Replacements in a nanobody against a putative progesterone receptor from Perkinsus marinus

A loop tyrosine, offering both an aromatic ring and backbone hydrogen bonding, distinguishes this site on the putative membrane-associated progesterone receptor of Perkinsus marinus. Hydrophobic residues and an acidic helix lie nearby. The binder is a 124-residue nanobody. All structures and binding effects described here are computed, and none is measured.

Target sequence, possibly a single domain: MTIPTKAGWTAAELSAYDGSNDTPILIGVKGKVYNVWTRPDFYGPGGGYHVFAGRDASRLLAKGILDEADDNGEELNKHELEQLDDWAQMFESKYPYVGTLAE

Starting nanobody: QVQLVESGGSLVQPGGSLRLSCAASGRTFSNYIMGWFRQAPGKEREFVAAISSSGGETNYADSAKGRFTLSRDNTKNTVYLQMNSLKPDDTAVYYCAAVLGFFIRRGEDTYNYWGQGTQVTVSS

Predicted starting complex, target first:
């Protein structure tokens, strides 16, 4: 299933694409959105990274956590921003880019 | 970006021991899963061992289990592979590898960064 490139993906729009019922799996990272359809074993329902599916995962990735309850809500510090940058480079290298996150 | 440099490979006798090191450059080393792979002449590269970013989980190939111990020191950006009871079949180039992730994977295609390798030769 292909998804056309789109500017301004909203949270509501992304939430429909979490791999449930064979939808595409979209993940927001550092202002960009990626289609991770090739790894439903990672990101699909039942996968260990499914918490990222259909949402902006930037804070979870930056903080290195798999549970939103562990997010303290504070601004990302220098280390967390560097970690997010590493994740963003990985997503950019491995998965199709399909647009930007809404502001 | 992470740059990885292996060291410690040498010639050892069967039954001997050897400690490999992999030094990593990068400010976020503590976020990487680190693995060791090896490639013997004429064979495909194979998984040896991996350690989670925190060091709390390790995973060993059957051929390494019980003989090799993988550890990491995140303050020194280094992982260590202690290899004991070495056999001629352990002769290979050993590669350090790294990937961002929360769960250890064995497939070489899941690792993003690779060192140049260090030669281990086990021979009488």
């Amino acid at each position: 299933m292909t998804i056309p490139t789109k500017a301004g993906w909203t949270a509501a729009e992304l939430s429909a694409y979490d791999g449930s019922n064979d939808t595409p799996i979209l993940i927001g990272v550092k202002g960009k959105v990626y289609n991770v359809w090739t790894r439903p074993d990672f990101y699909g329902p039942g996968g260990g990274y499914h918490v990222f599916a259909g949402r902006d995962a930037s804070r979870l990735l930056a903080k290195g956590i798999l549970d939103e309850a562990d997010d303290n809500g504070e601004e990302l510090n220098k280390h967390e921003l560097e970690q997010l940058d590493d994740w963003a480079q990985m997503f950019e290298s491995k998965y199709p880019y399909v647009g930007t996150l809404a502001e | 970006q992470v740059q990885l440099v292996e060291s410690g490979g040498s010639l050892v006798q069967p039954g001997g021991s050897l400690r490999l090191s992999c030094a990593a450059s990068g400010r976020t080393f503590s976020n990487y899963i680190m693995g060791w792979f090896r490639q013997a002449p004429g064979k495909e590269r194979e998984f040896v061992a991996a350690i989670s970013s925190s060091g709390g989980e390790t995973n060993y190939a059957d051929s390494a289990k019980g003989r090799f111990t993988l550890s990491r020191d995140n303050t020194k950006n280094t992982v260590y592979l202690q290899m004991n009871s070495l056999k001629p079949d352990d002769t290979a180039v050993y590669y350090c590898a790294a990937v961002l992730g929360f769960f250890i994977r064995r497939g070489e295609d899941t690792y993003n960064y690779w060192g140049q390798g260090t030669q281990v030769t086990v021979s009488s």

Numbering is sequential along each chain and follows no antibody scheme. Initially, the binder's CDR3 gathers around that tyrosine, target Y49, while CDR1 meets target helix residues E82, Q83 and D86. Each trial modifies the current lead, the best design so far, and is compared with it.

Trial 1 combines R27T and L100R. Binder R27 rests against target E82, and L100 against target D86 and W87. Predicted affinity falls, and no reliable pose emerges. A charged arginine may suit the tryptophan surface poorly, but the two effects cannot be separated.

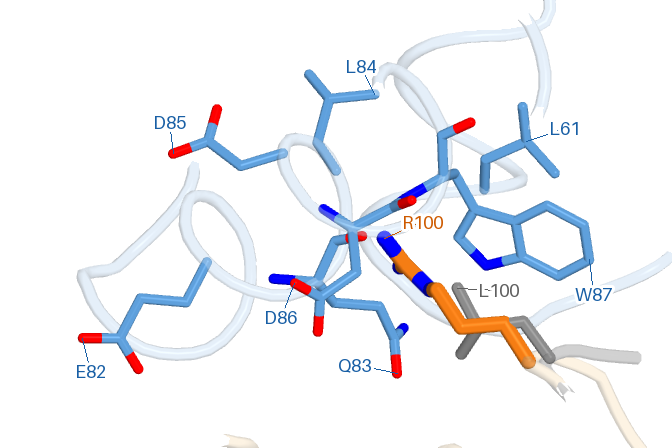
L100R near target D86 and W87, with the variant laid onto the earlier pose; the old side chain is gray, the new one orange and target residues blue. Throughout, dashed lines are the polar contacts of just the one model drawn; the text counts only contacts that most of the models share.

Trial 2 pairs N31A with F103V. Binder N31 hydrogen-bonds to target Q83, while F103 contacts target G48, Y49 and L66 and makes a backbone hydrogen bond to Y49. The variant is expected to be a weaker binder. Its placement is uncertain, and either smaller side chain could be responsible.

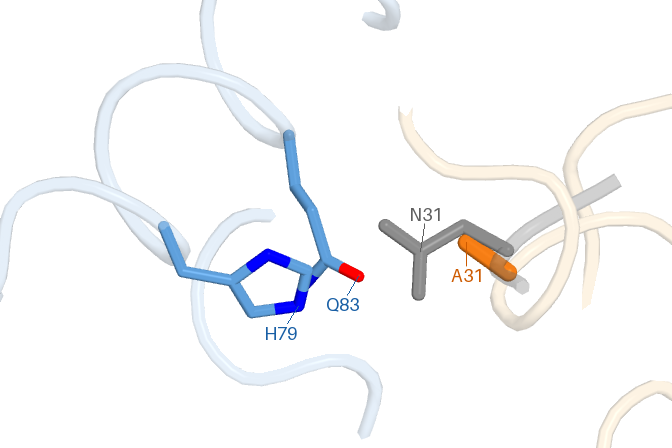
N31A beside target H79 and Q83.

Trial 3 makes the CDR3 replacement R105Y, where the arginine lies against target F42. The modelled interface improves greatly. Y105 touches both F42 and Y49, and an aromatic ring probably fits this aromatic pair better than a flexible, charged chain. Although binder Y32 loses its hydrogen bond to target D86, the variant becomes the current lead.

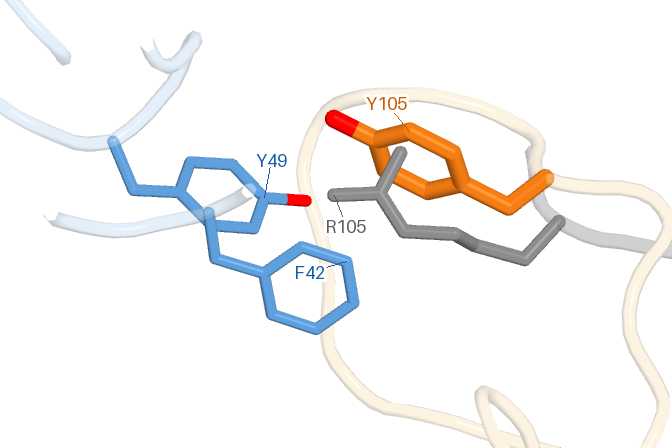
R105Y with target F42 and Y49.

Trial 4 introduces F103I at the phenylalanine that contacts target G48, Y49 and L66. Predicted affinity rises, and the replacement is kept. I103 retains those partners and the backbone bond. Elsewhere, binder F102 exchanges target I65 for L61, and binder N31 loses its bond to target Q83. The contacts offer no clear explanation, though a more compact side chain may let the loop settle better.

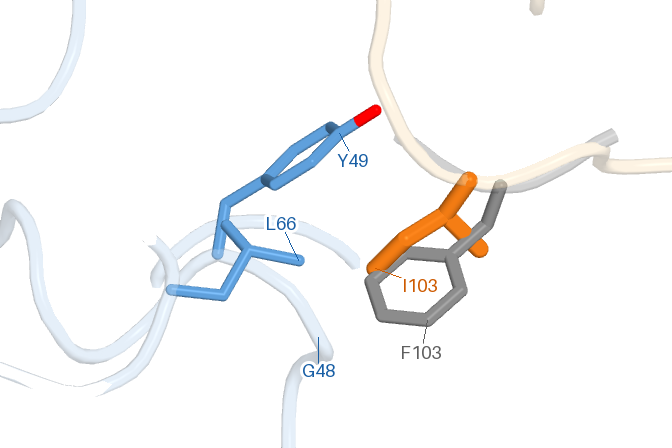
F103I with target G48, Y49 and L66.

In trial 5, I103V shortens the isoleucine lying against those same target residues. The modelled interface deteriorates. V103 no longer reaches L66, and binder Y105 gives up packing on target Y49 while gaining hydrogen bonds to the backbone of target D41 and G48. The new bonds apparently do not compensate for the lost nonpolar contact, and I103 stays.

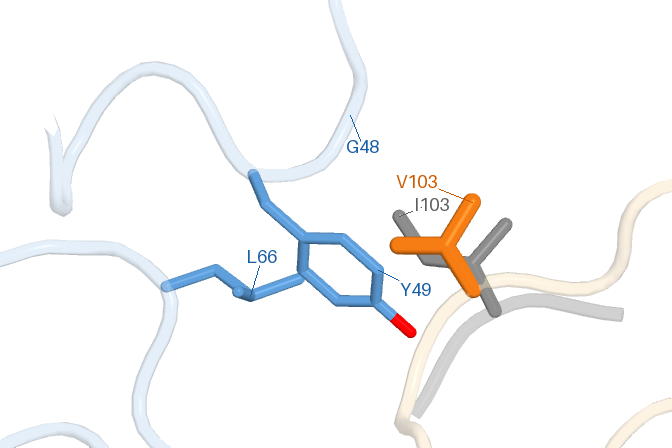
I103V with target G48, Y49 and L66.

Trial 6, F102G, removes a CDR3 side chain surrounded by target Y49, F52, L61, G64, L66, Q83 and W87. Predicted affinity falls sharply. G102 keeps only the position's backbone hydrogen bond to Y49, although binder Q1 gains a bond to target Q89. Emptying this largely hydrophobic pocket is the likely cost.

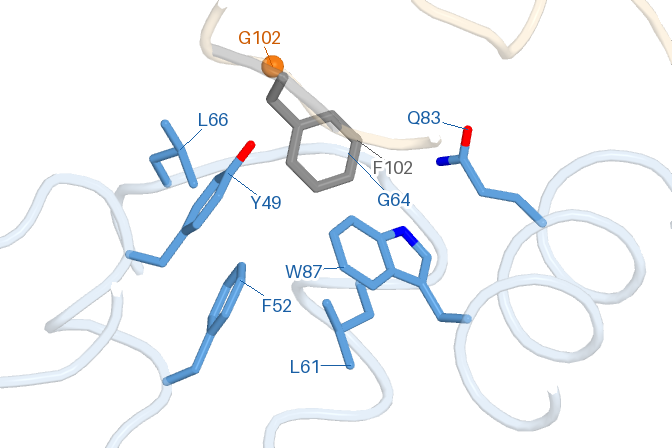
F102G amid target Y49, F52, L61, L66 and W87.

Trial 7 places leucine in the pocket occupied by that phenylalanine, F102L. Predicted affinity is essentially unchanged, and the lead keeps F102. L102 preserves the backbone bond and touches target Y49, G64, L66 and W87, but not F52, L61 or Q83. A sizeable hydrophobic group seems sufficient without being aromatic.

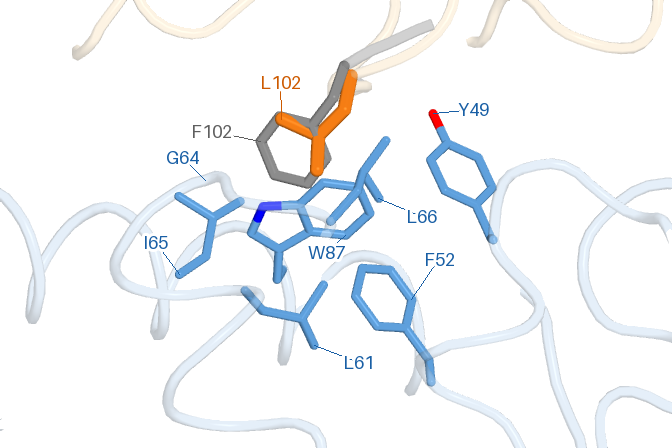
F102L amid target Y49, F52, L66 and W87.

Trial 8 combines R27L and T28R in CDR1. In the current lead, R27 forms a salt bridge with target D86, and T28 hydrogen-bonds to the same aspartate. The variant is expected to be a stronger binder, and both replacements carry forward. L27 makes no persistent target contact, while R28 takes over the salt bridge and lies against target E82 and D86. Position 28 may present the positive charge to the acidic helix more favorably, though neither replacement is tested alone.

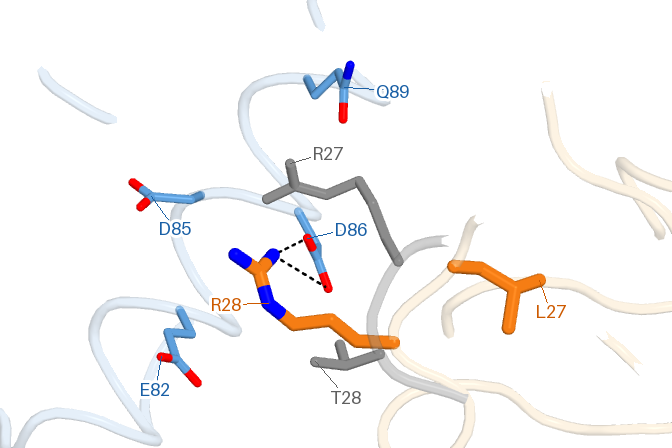
T28R and R27L near target E82, D85, D86 and Q89.

Trial 9, Y105I, replaces the ring that contacts target F42 and Y49. The modelled interface deteriorates markedly. I105 touches only F42, suggesting that hydrophobicity is insufficient here without the reach to engage both rings.

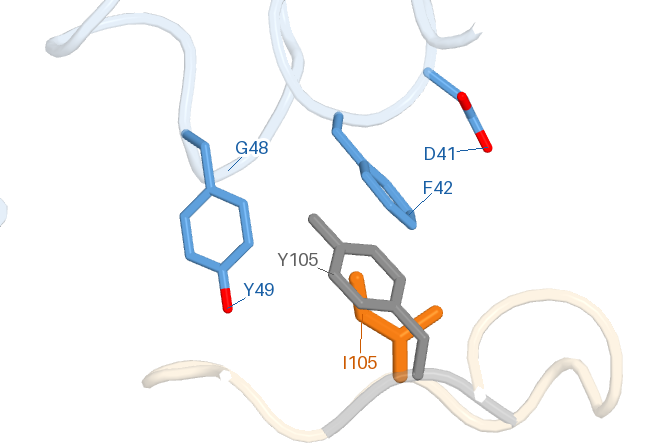
Y105I with target D41, F42, G48 and Y49.

Trial 10 tests F102S at the phenylalanine enclosed by target Y49, W87 and their neighbors. A much weaker binder is predicted. The nanobody adopts a different pose, in which S102 only grazes target G48 and L66. A small polar side chain presumably cannot anchor the loop in the pocket.

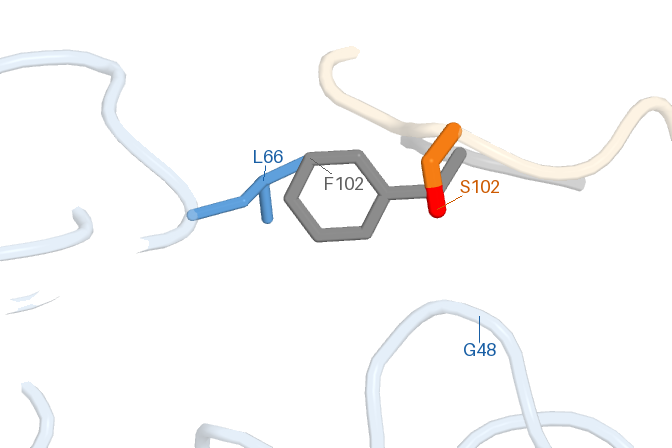
F102S near target G48 and L66, with the old binder laid onto the new pose.

In trial 11, G101L adds a side chain to a CDR3 glycine that only brushes target Y49 and W87. Predicted affinity drops steeply, even though L101 packs against target F42 and Y49. The contacts do not account for this; the loop may need glycine's flexibility or small size.

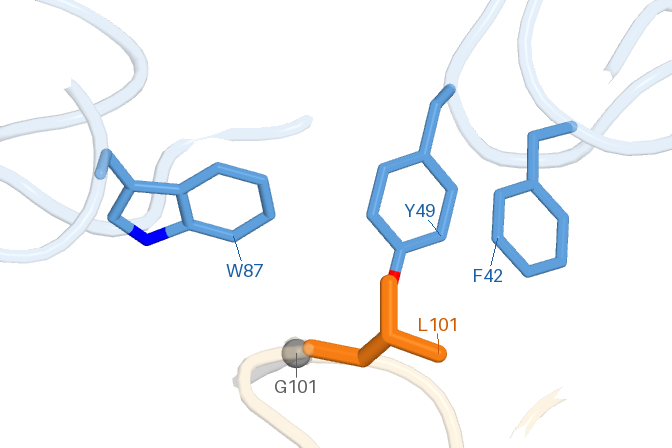
G101L with target F42, Y49 and W87.

Trial 12 joins R28I to F102Y. Binder R28 supplies the salt bridge to target D86, and F102 fills the pocket by target Y49 and W87. The modelled interface deteriorates substantially. I28 scarcely meets target E82 and D86. Y102 stays in the pocket, adding hydrogen bonds to target Q83, W87 and the L61 backbone, while binder Y105 loses contact with target Y49. The missing salt bridge is a plausible cause, but this pair alone cannot establish it.

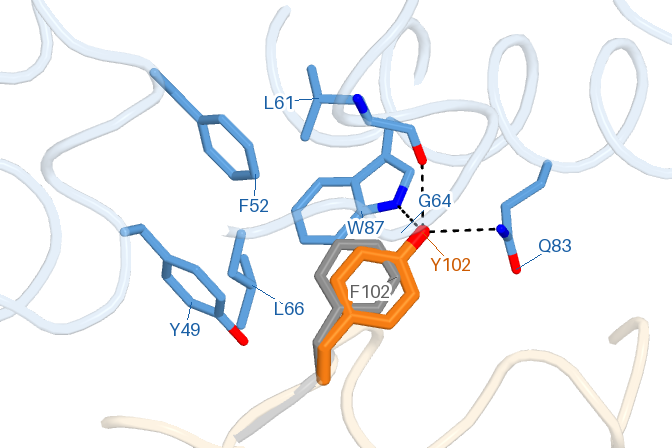
F102Y amid target Y49, L61, Q83 and W87.

Trial 13 combines F102S and I103Y, replacing the pocket phenylalanine and the isoleucine against target G48, Y49 and L66. The variant is expected to be a far weaker binder, and it has no dependable pose. Serine alone was already costly, so little can be inferred about Y103.

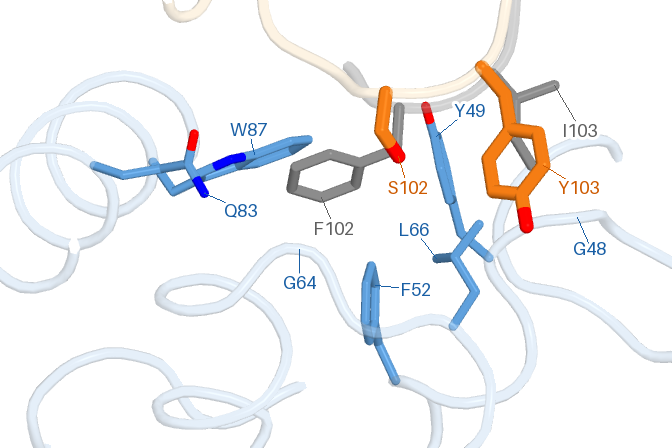
F102S and I103Y near target G48, Y49, L66 and W87, with the variant laid onto the earlier pose.

Trial 14 makes F102Y alone, adding a hydroxyl to the ring beside target Y49, F52, L61 and W87. Predicted affinity holds about level, and F102 stays. Y102 again bonds to target Q83, W87 and the L61 backbone, but loses contact with F52. These bonds may just repay the cost of burying a hydroxyl. The result points to R28I as the main liability in trial 12.

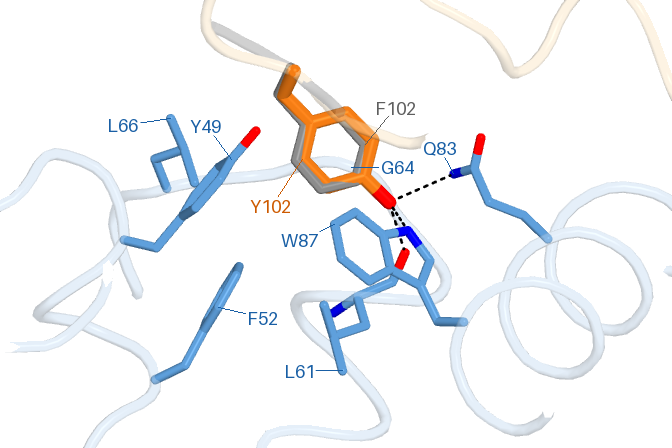
F102Y with target Y49, F52, L61, Q83 and W87.

Trial 15, S30N, alters a CDR1 serine with no lasting target contact. The modelled interface is about as good as before, and the replacement is not retained. N30 also stays clear of the target, which probably explains the indifference.

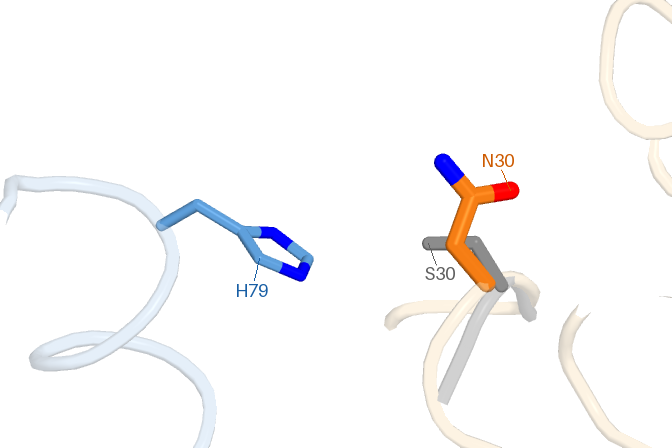
S30N near target H79.

Trial 16 applies Y105Q to the tyrosine spanning target F42 and Y49. Predicted affinity falls. Q105 touches only F42, and binder D109 loses a backbone hydrogen bond to target R39. Like arginine and isoleucine, glutamine misses Y49, which supports a preference for a ring here.

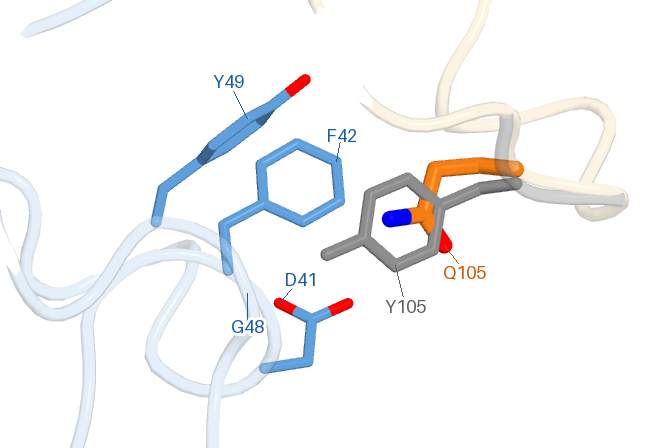
Y105Q with target D41, F42, G48 and Y49.

Trial 17, R28Q, neutralizes the arginine that lies along target E82 and pairs with D86. The modelled interface deteriorates greatly. Q28 makes a hydrogen bond to D86 in place of the salt bridge and packing, and the bond from binder D109 to target R39 is again lost. A neutral polar group appears to be a poor substitute for positive charge.

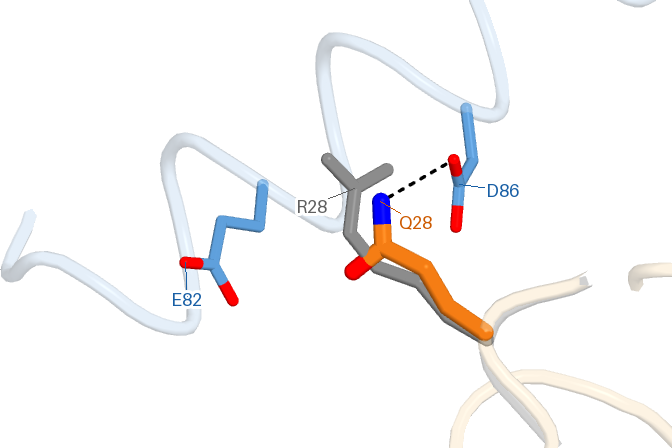
R28Q with target E82 and D86.

The best design overall comes from trial 8 and carries R27L, T28R, F103I and R105Y. Its interface is modelled with confidence, and it is expected to be a much stronger binder than the starting nanobody.

Final nanobody: QVQLVESGGSLVQPGGSLRLSCAASGLRFSNYIMGWFRQAPGKEREFVAAISSSGGETNYADSAKGRFTLSRDNTKNTVYLQMNSLKPDDTAVYYCAAVLGFIIYRGEDTYNYWGQGTQVTVSS

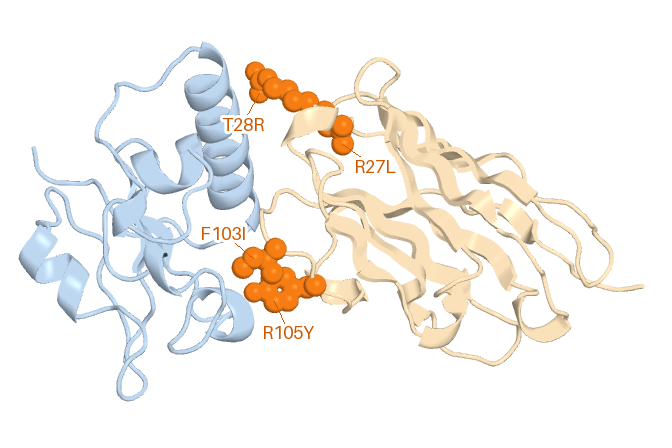
The final complex, with the target pale blue, the binder pale orange and side chains that differ from the start shown as orange spheres.

For this target, the predictions favor a large hydrophobic side chain at binder position 102, filling the pocket by target Y49, L66 and W87; phenylalanine, leucine and tyrosine serve about equally. They favor isoleucine at 103, reaching target L66, and backbone hydrogen bonds from both positions to target Y49. Tyrosine at 105 spans target F42 and Y49, and arginine at 28 complements acidic target E82 and D86. Supporting contacts, not tested individually, come from binder N31 at target Q83 and D86, L100 at D86 and W87, D109 in a salt bridge with R39, and T110 at F42. The predictions argue against glycine or serine at 102, valine at 103, added bulk at 101, nonaromatic residues at 105 and loss of the positive charge at 28.